User: The target is a bacterial HTH araC/xylS-type domain-containing protein: MPMQHAVIGALPGGKLRRVMAYIQSNLHRELRLAELSAVVHMSPYHFARLFKRATGVSPYRFVVHRRMDASIALLTTSTSSISSIARAVGFKTASHFATTFRRLTGVTPSAYQAGRAGVANSRAATSSARHSA

The starting antibody Fv, numbered sequentially along each chain, is: VH: DVQLQESGPSLVKPSQTLSLTCSVTGDSKIRGEWSWIRKFPGNRLEYMGYVFNGEVTKYNPSLKSRISITRDTSKNQYYLDLNSVTTEDTATYYCANLHFDYWGQGTLVTVSA VL: DIVLTQSPATLSVTPGNSVSLSCRASQSNNLQLHWYQQKSHESPRLLIKYVTESASGIPSRFSGSGSGTDFTLSINSVETEDFGMYFCQQKNFLYATFGGGTKLEIK

Predicted starting complex, target first:
Amino acid sequence: MPMQHAVIGALPGGKLRRVMAYIQSNLHRELRLAELSAVVHMSPYHFARLFKRATGVSPYRFVVHRRMDASIALLTTSTSSISSIARAVGFKTASHFATTFRRLTGVTPSAYQAGRAGVANSRAATSSARHSA
Amino acid sequence: DVQLQESGPSLVKPSQTLSLTCSVTGDSKIRGEWSWIRKFPGNRLEYMGYVFNGEVTKYNPSLKSRISITRDTSKNQYYLDLNSVTTEDTATYYCANLHFDYWGQGTLVTVSA
Amino acid sequence: DIVLTQSPATLSVTPGNSVSLSCRASQSNNLQLHWYQQKSHESPRLLIKYVTESASGIPSRFSGSGSGTDFTLSINSVETEDFGMYFCQQKNFLYATFGGGTKLEIK
């Protein structure tokens, strides 16, 4: 009986591209592992393993990180409520969104949005003079 | 749209502090925090860091003890201070938003005796 | 921090031919890898985000690929306007690092 070798590798480039595009187009709604694996015709377990090998993170982590990038874009371009932005990028609650955002960026979403709208003038201790061109 | 312009000295002596200004004008709907990037003579880009909300900073570890990035919202300006420069700090300095889709024109700073 | 190593440093090509530019990361990190073009006397321009996604307005001859720690920018049928510097960038939300660049020049 011939020896079976496990296929060791990452998702083929075409399948990786397809599932990444699918994720990007659907961030606003729930994305289940079974749904993602079906995009590339794989079982959920095999997909998650190969996806992590290809991307360095689990499918869940990948989706969260893309949602965070999208939320940063919205926070910098709009005055929409934090709840509205959380829903727009696929979080069920503003609380979970805020906790995740702070963990990954170091600041709360409201502080981030407010800082762009009205942070008062301040100077670092090492900067004492301005110069002009 | 947003316009960014770097300004400051074109020549700085070794051991001095390099001080640059990024002036931001144009579309007030783009509410970015700004960062500094430099391009060395060999065309290598190096991200230097950012400041957010006047208090939250992230600096390139290789520059951490020498760099300070601050802002003046009343003038819509962002500042870079780089202490104790050497000839290896000769570069073109850019400011950019945190999404890197708006960049200044760049300003060449030469460090020499 | 993640170190990005680009190769080759310089790539000479005749217009109409295709090329591939390499970027290797010191460790795998969530595919937040992006590609920028900088032509002479211009600021950098975003070409590709998240390894494979074309930025708005970028010609289809530019494409990105890769996984793990190995990434490639491909330019199919190079045009004279494509000559210049190409940089990969790894981004961790608000912080970034750049590769050393590849100069694409006319052969």

All structures and binding outcomes here are computational estimates, and none has been measured.

Tell me whether VL Q32->R leaves predicted binding better or worse than at the start.

Expert: Better, as modelled, so it becomes the running best. The glutamine only grazes target H65 and D69, while arginine forms a salt bridge with D69. That pairing probably outweighs the repulsion from nearby target R66. The binder also shifts, adding VH contacts with target R116 and Y112.

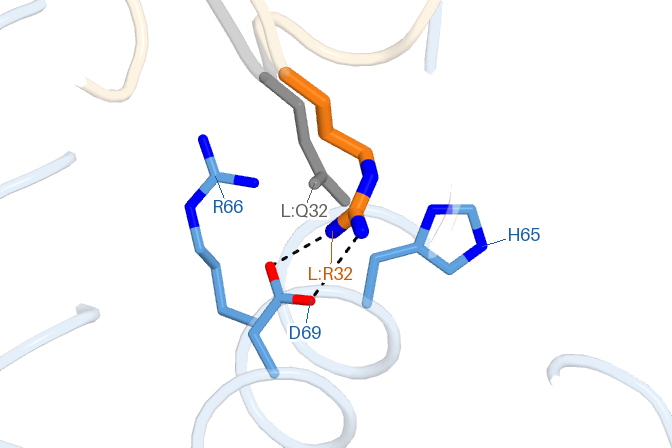
VL Q32->R, with the old side chain gray, the new one orange, and target H65, R66 and D69 blue. Each close-up shows one of several predicted models, with close polar atoms joined by dashes; some don't hold up in repeat predictions, and the text doesn't count them.

User: Does VL N30->F weaken predicted binding?

Expert: No, it is predicted to strengthen it, and the mutation is kept. This CDR-L1 asparagine hydrogen-bonds to target T55 and H65. Phenylalanine gives up those bonds, lies against target V57, R61 and H65, and bonds to R66 through its backbone. In the adjusted pose, VL R32 gains a hydrogen bond to target H65, though the recent VH gains disappear. A broad ring seems to suit this patch.

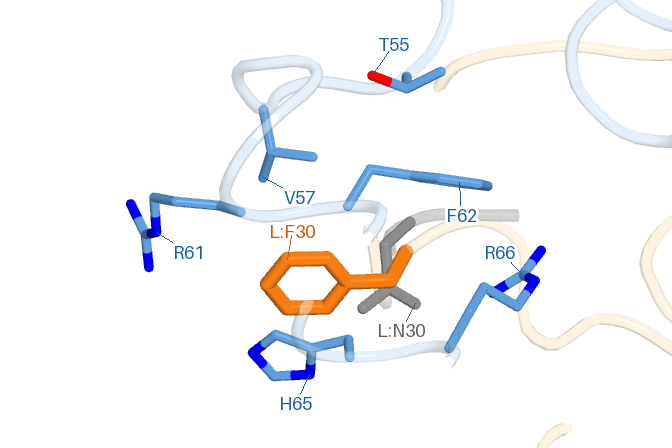
VL N30->F with target T55, V57, R61, F62, H65 and R66.

User: What is your verdict on VL R32->K: a help, a hindrance, or neither?

Expert: A large predicted hindrance, so arginine stays. Lysine keeps the salt bridge to target D69 and the hydrogen bond to H65, but no longer packs against D69. The binder moves, and VH H99 loses target A73. Arginine's flat guanidinium group may fit better, although these modest changes don't fully explain the size of the drop.

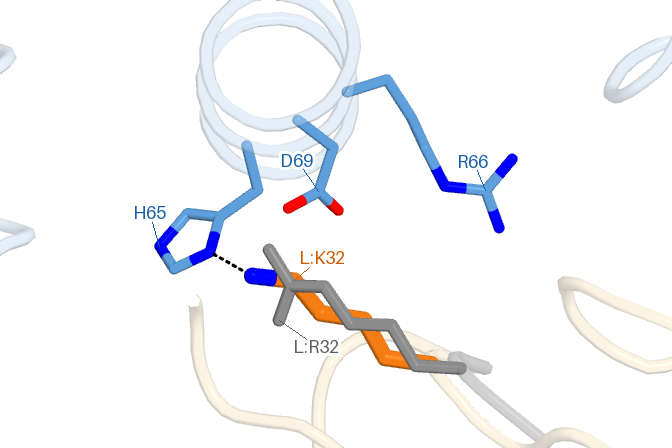
VL R32->K with target H65, R66 and D69.

User: Is the VH R31->S variant expected to be a stronger binder?

Expert: No, it is predicted to be much weaker, and it is dropped. This CDR-H1 arginine rests against target R116, which serine hardly reaches. The pose changes, and VL T52 loses target R17. Side-chain length plausibly matters here.

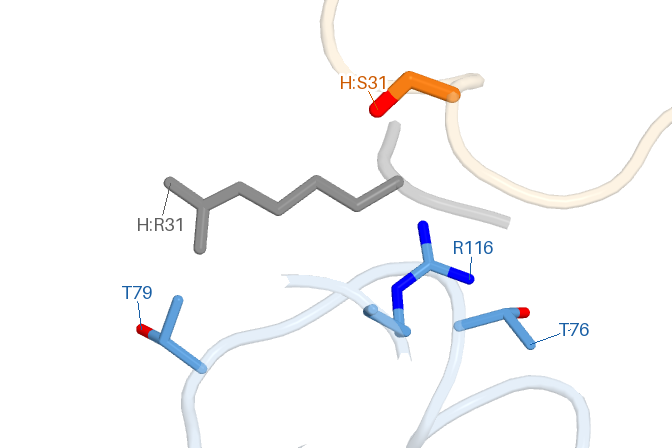
VH R31->S with target T76, T79 and R116.

User: Before I order VH V56->L with VL L31->F, does the pair hurt predicted binding?

Expert: No, it helps in the model, and both join the running best. In CDR-L1, phenylalanine retains leucine's contacts with target M20, T55 and F62 and adds L16. In CDR-H2, valine's contact with target V107 goes, and the new leucine finds no steady partner. VL T52 and VL S67 also lose target R17 and A54. Fuller coverage of a hydrophobic patch may explain the gain, but neither mutation is tested alone.

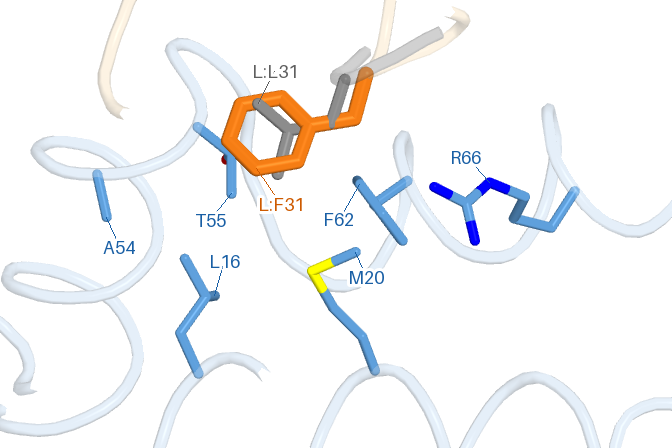
VL L31->F with target L16, M20, A54, T55, F62 and R66.

User: Tell me whether VH E55->Y with VL Y50->E leaves predicted binding better or worse than the running best.

Expert: Far worse, by the prediction, so neither is kept. The CDR-L2 tyrosine lies against target R66 and D69 and hydrogen-bonds to D69. Glutamate replaces all that with a salt bridge to target R66, and the shifted binder loses the backbone bond between VL G68 and target A54. VH position 55 has no lasting contact either way, making the lost tyrosine the likelier cause.

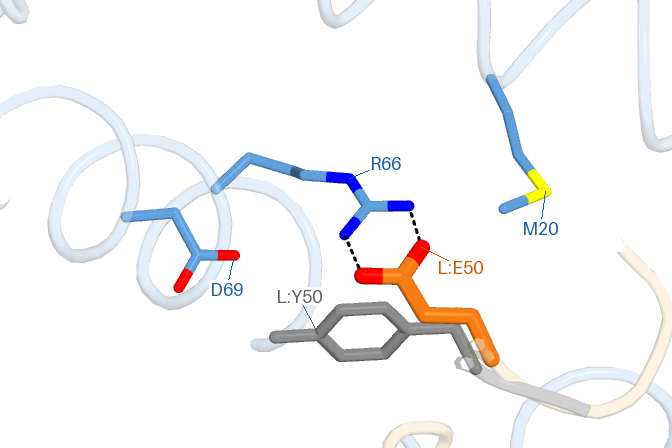
VL Y50->E with target M20, R66 and D69, the old binder overlaid on the new pose.

User: Does VH L56->Y with VL F30->T weaken modelled binding?

Expert: Yes, predicted binding falls sharply, and both are discarded. Tyrosine reaches target V107, which leucine does not, but threonine gives up the ring's packing on target V57, R61 and H65 and merely brushes T55. As the pose changes, VL F31 loses target L16 and M20, and VL R32 loses its bond to target H65. New VH contacts with target R116 and G118 apparently cannot compensate.

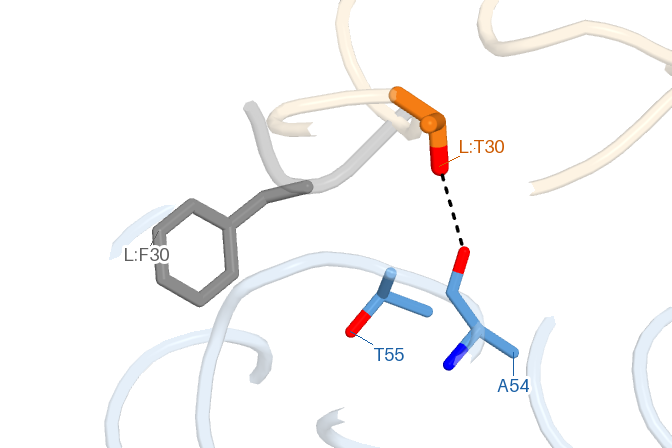
VL F30->T with target A54 and T55, the old binder overlaid on the new pose.

User: Would you call VH E55->G a help, a hindrance, or neither?

Expert: Neither, really, in the prediction, so the running best stands. This CDR-H2 glutamate has no steady partner, and glycine only skims target G115, so there is probably little to lose. VL S28 and VL T52 pick up target T55 and R17, without evident benefit.

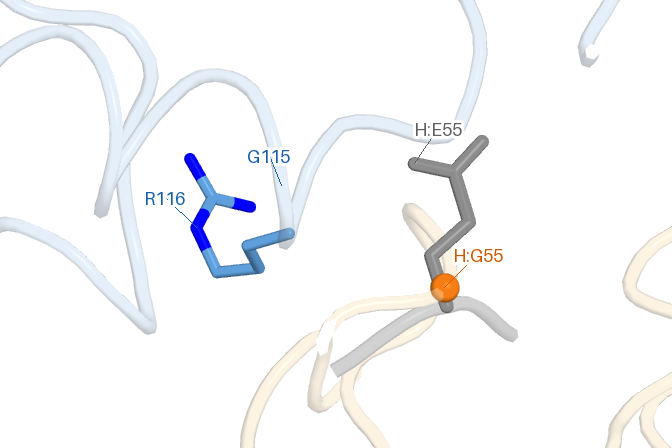
VH E55->G with target G115 and R116.

User: Is the VH E33->L variant predicted to bind more strongly?

Expert: No, it is expected to bind about as well, and glutamate stays. It barely reaches target T76 from CDR-H1, while leucine makes no consistent contact. The pose shifts, and the same two VL contacts appear as in the previous step. This side chain seems to contribute little in this design.

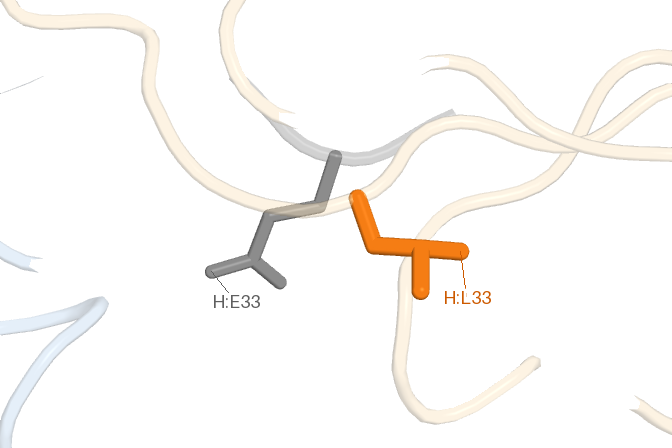
VH E33->L, the old binder overlaid on the new pose, with no target residue near enough to draw.

User: Before I put VH R31->D on the order sheet, does it hurt predicted binding?

Expert: Yes, computed binding suffers, so it is left out. In the running best, the arginine now hydrogen-bonds to the backbone of target S78. Aspartate loses that bond and only grazes target R116. Its short, acidic side chain presumably cannot replace a long hydrogen-bond donor.

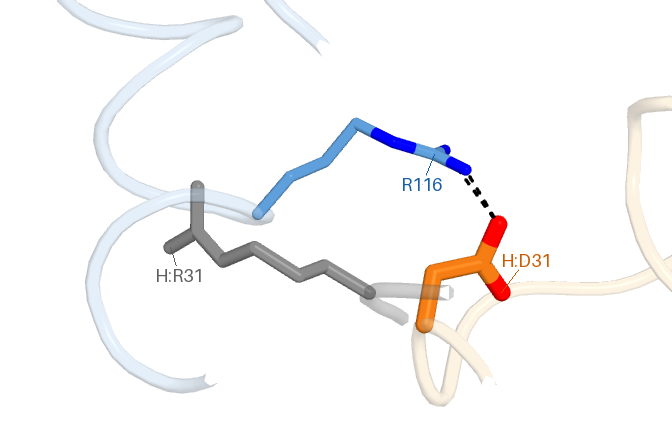
VH R31->D with target R116, the old binder overlaid on the new pose.

User: Tell me whether VL E53->P leaves modelled binding better or worse than the running best.

Expert: Worse, as predicted, and it is not kept. This CDR-L2 glutamate only brushes target Q24, and proline has no stable contact, so the contacts explain little. The binder does move, perhaps because proline constrains the loop's backbone.

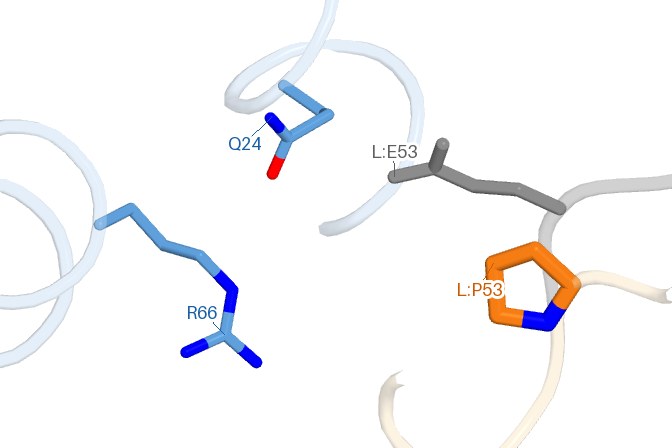
VL E53->P with target Q24 and R66.

User: Does VH L56->R with VL F30->S weaken predicted binding?

Expert: Yes, greatly in the model, and neither carries forward. Arginine replaces an unengaged leucine but makes only glancing contacts, including target V107 and R116. Serine loses the packing on target V57, R61 and H65, while VL F31 slides off target L16, M20 and T55 onto V57 and H65. Both small polar replacements for VL F30 accompany large losses, suggesting that its ring positions the loop, though each comes with a second mutation.

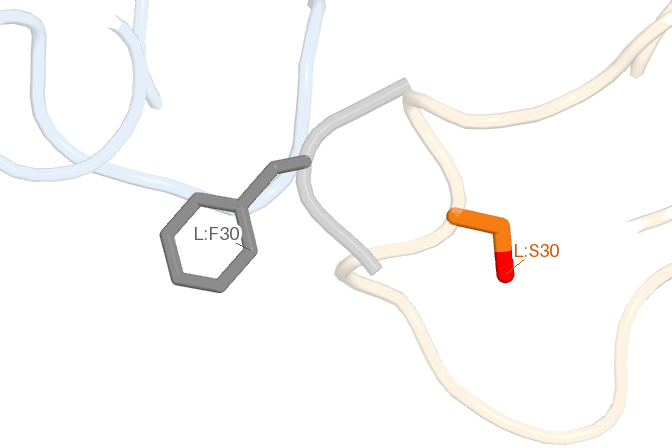
VL F30->S, the old binder overlaid on the new pose, with no target residue near enough to draw.

User: Could you give me your verdict on VL Y50->H: a help, a hindrance, or neither?

Expert: A predicted hindrance, so tyrosine remains. Histidine keeps neither the packing on target R66 and D69 nor the hydrogen bond to D69. The altered pose adds VL contacts with target A54 and T55, but brings VL R32 near the like-charged target R66. As with glutamate, the missing feature is probably tyrosine's larger ring and far-reaching hydroxyl.

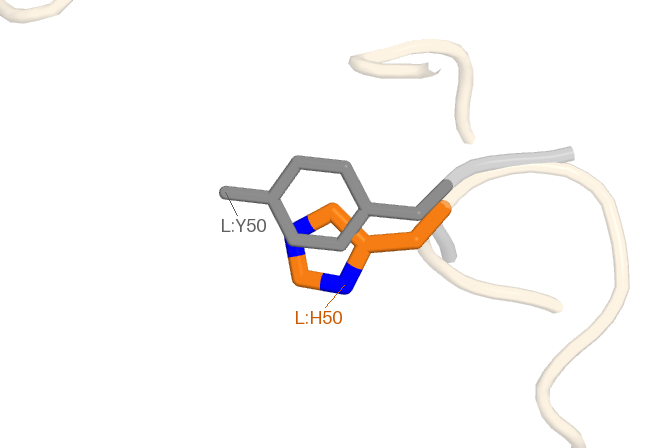
VL Y50->H, the old binder overlaid on the new pose, with no target residue near enough to draw.

User: Is the variant with VH F52->N and VL L94->H a stronger binder in the prediction?

Expert: Yes, it is modelled as stronger and becomes the running best. Both old side chains lean on target Y112. The CDR-H2 asparagine instead hydrogen-bonds to that residue's backbone, while the CDR-L3 histidine just grazes target T105. The binder resettles with VH R31 against target T77, S78 and T79. That closer fit may drive the gain, but neither mutation can be credited alone.

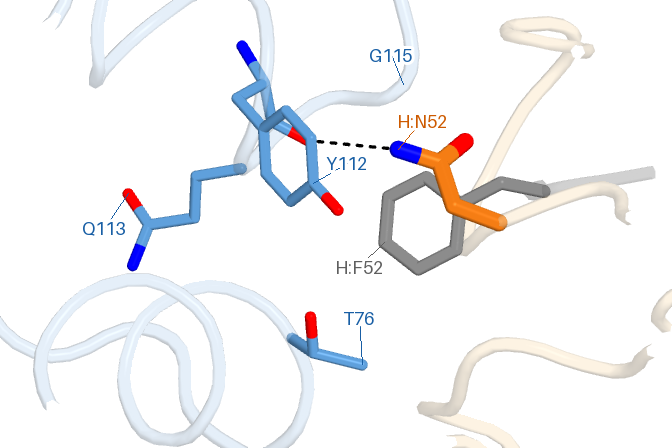
VH F52->N with target T76, Y112, Q113 and G115.

User: Before I order VH R31->N with VL F93->H, does the pair hurt predicted binding?

Expert: Yes, modelled binding suffers, and both are dropped. The arginine by now bonds to the backbones of target L75, S78 and Q113, whereas asparagine scarcely reaches T77. In CDR-L3, histidine keeps target M68, I72 and T105 and adds a backbone bond to Y112, but loses H65 and L104. VH L98 also loses target T76, and VL F31 its bond to target R66. Either mutation could be responsible.

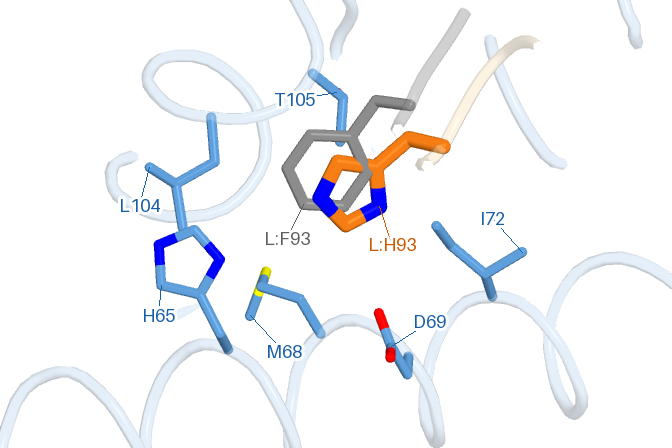
VL F93->H with target H65, M68, D69, I72, L104 and T105.

User: Which design is best overall?

Expert: The one carrying VH F52->N and V56->L with VL N30->F, L31->F, Q32->R and L94->H. It is predicted to bind far better than the start, with a confidently modelled interface: VH: DVQLQESGPSLVKPSQTLSLTCSVTGDSKIRGEWSWIRKFPGNRLEYMGYVNNGELTKYNPSLKSRISITRDTSKNQYYLDLNSVTTEDTATYYCANLHFDYWGQGTLVTVSA VL: DIVLTQSPATLSVTPGNSVSLSCRASQSNFFRLHWYQQKSHESPRLLIKYVTESASGIPSRFSGSGSGTDFTLSINSVETEDFGMYFCQQKNFHYATFGGGTKLEIK

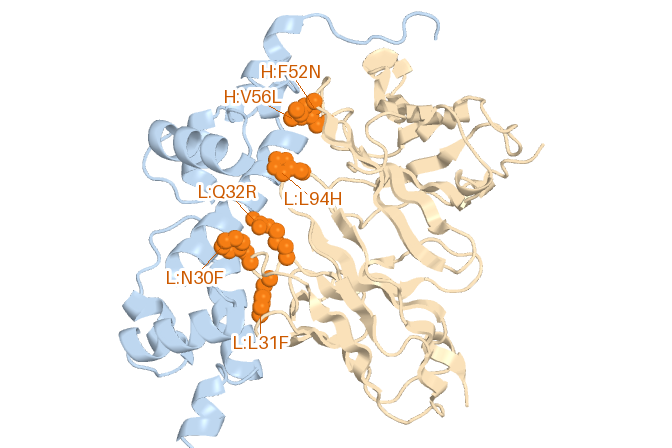
The final complex, with the target pale blue, the binder pale orange, and side chains that differ from the start as orange spheres.

User: What does this target want from a binder?

Expert: The predictions favor aromatic VL side chains against the target's helical surface. VL F30 covers target V57, R61 and H65; VL F31 covers target L16, M20 and F62; and VL F93 covers target M68, I72 and L104, though the evidence for the latter two rings comes from paired mutations. Target D69 is best served by VL R32 and VL Y50, which combine packing with a salt bridge or hydrogen bond.

On VH, they favor hydrogen-bond donors that reach the target's backbone: a long arginine at position 31 and, less certainly, asparagine at 52. VH positions 33 and 55 tolerate the single mutations tried, although both form hydrogen bonds in the final model.

They argue against shortening VH R31, small polar residues at VL position 30, and proline at VL position 53. Even similar side chains can fall short, as lysine does for VL R32 and histidine for VL Y50.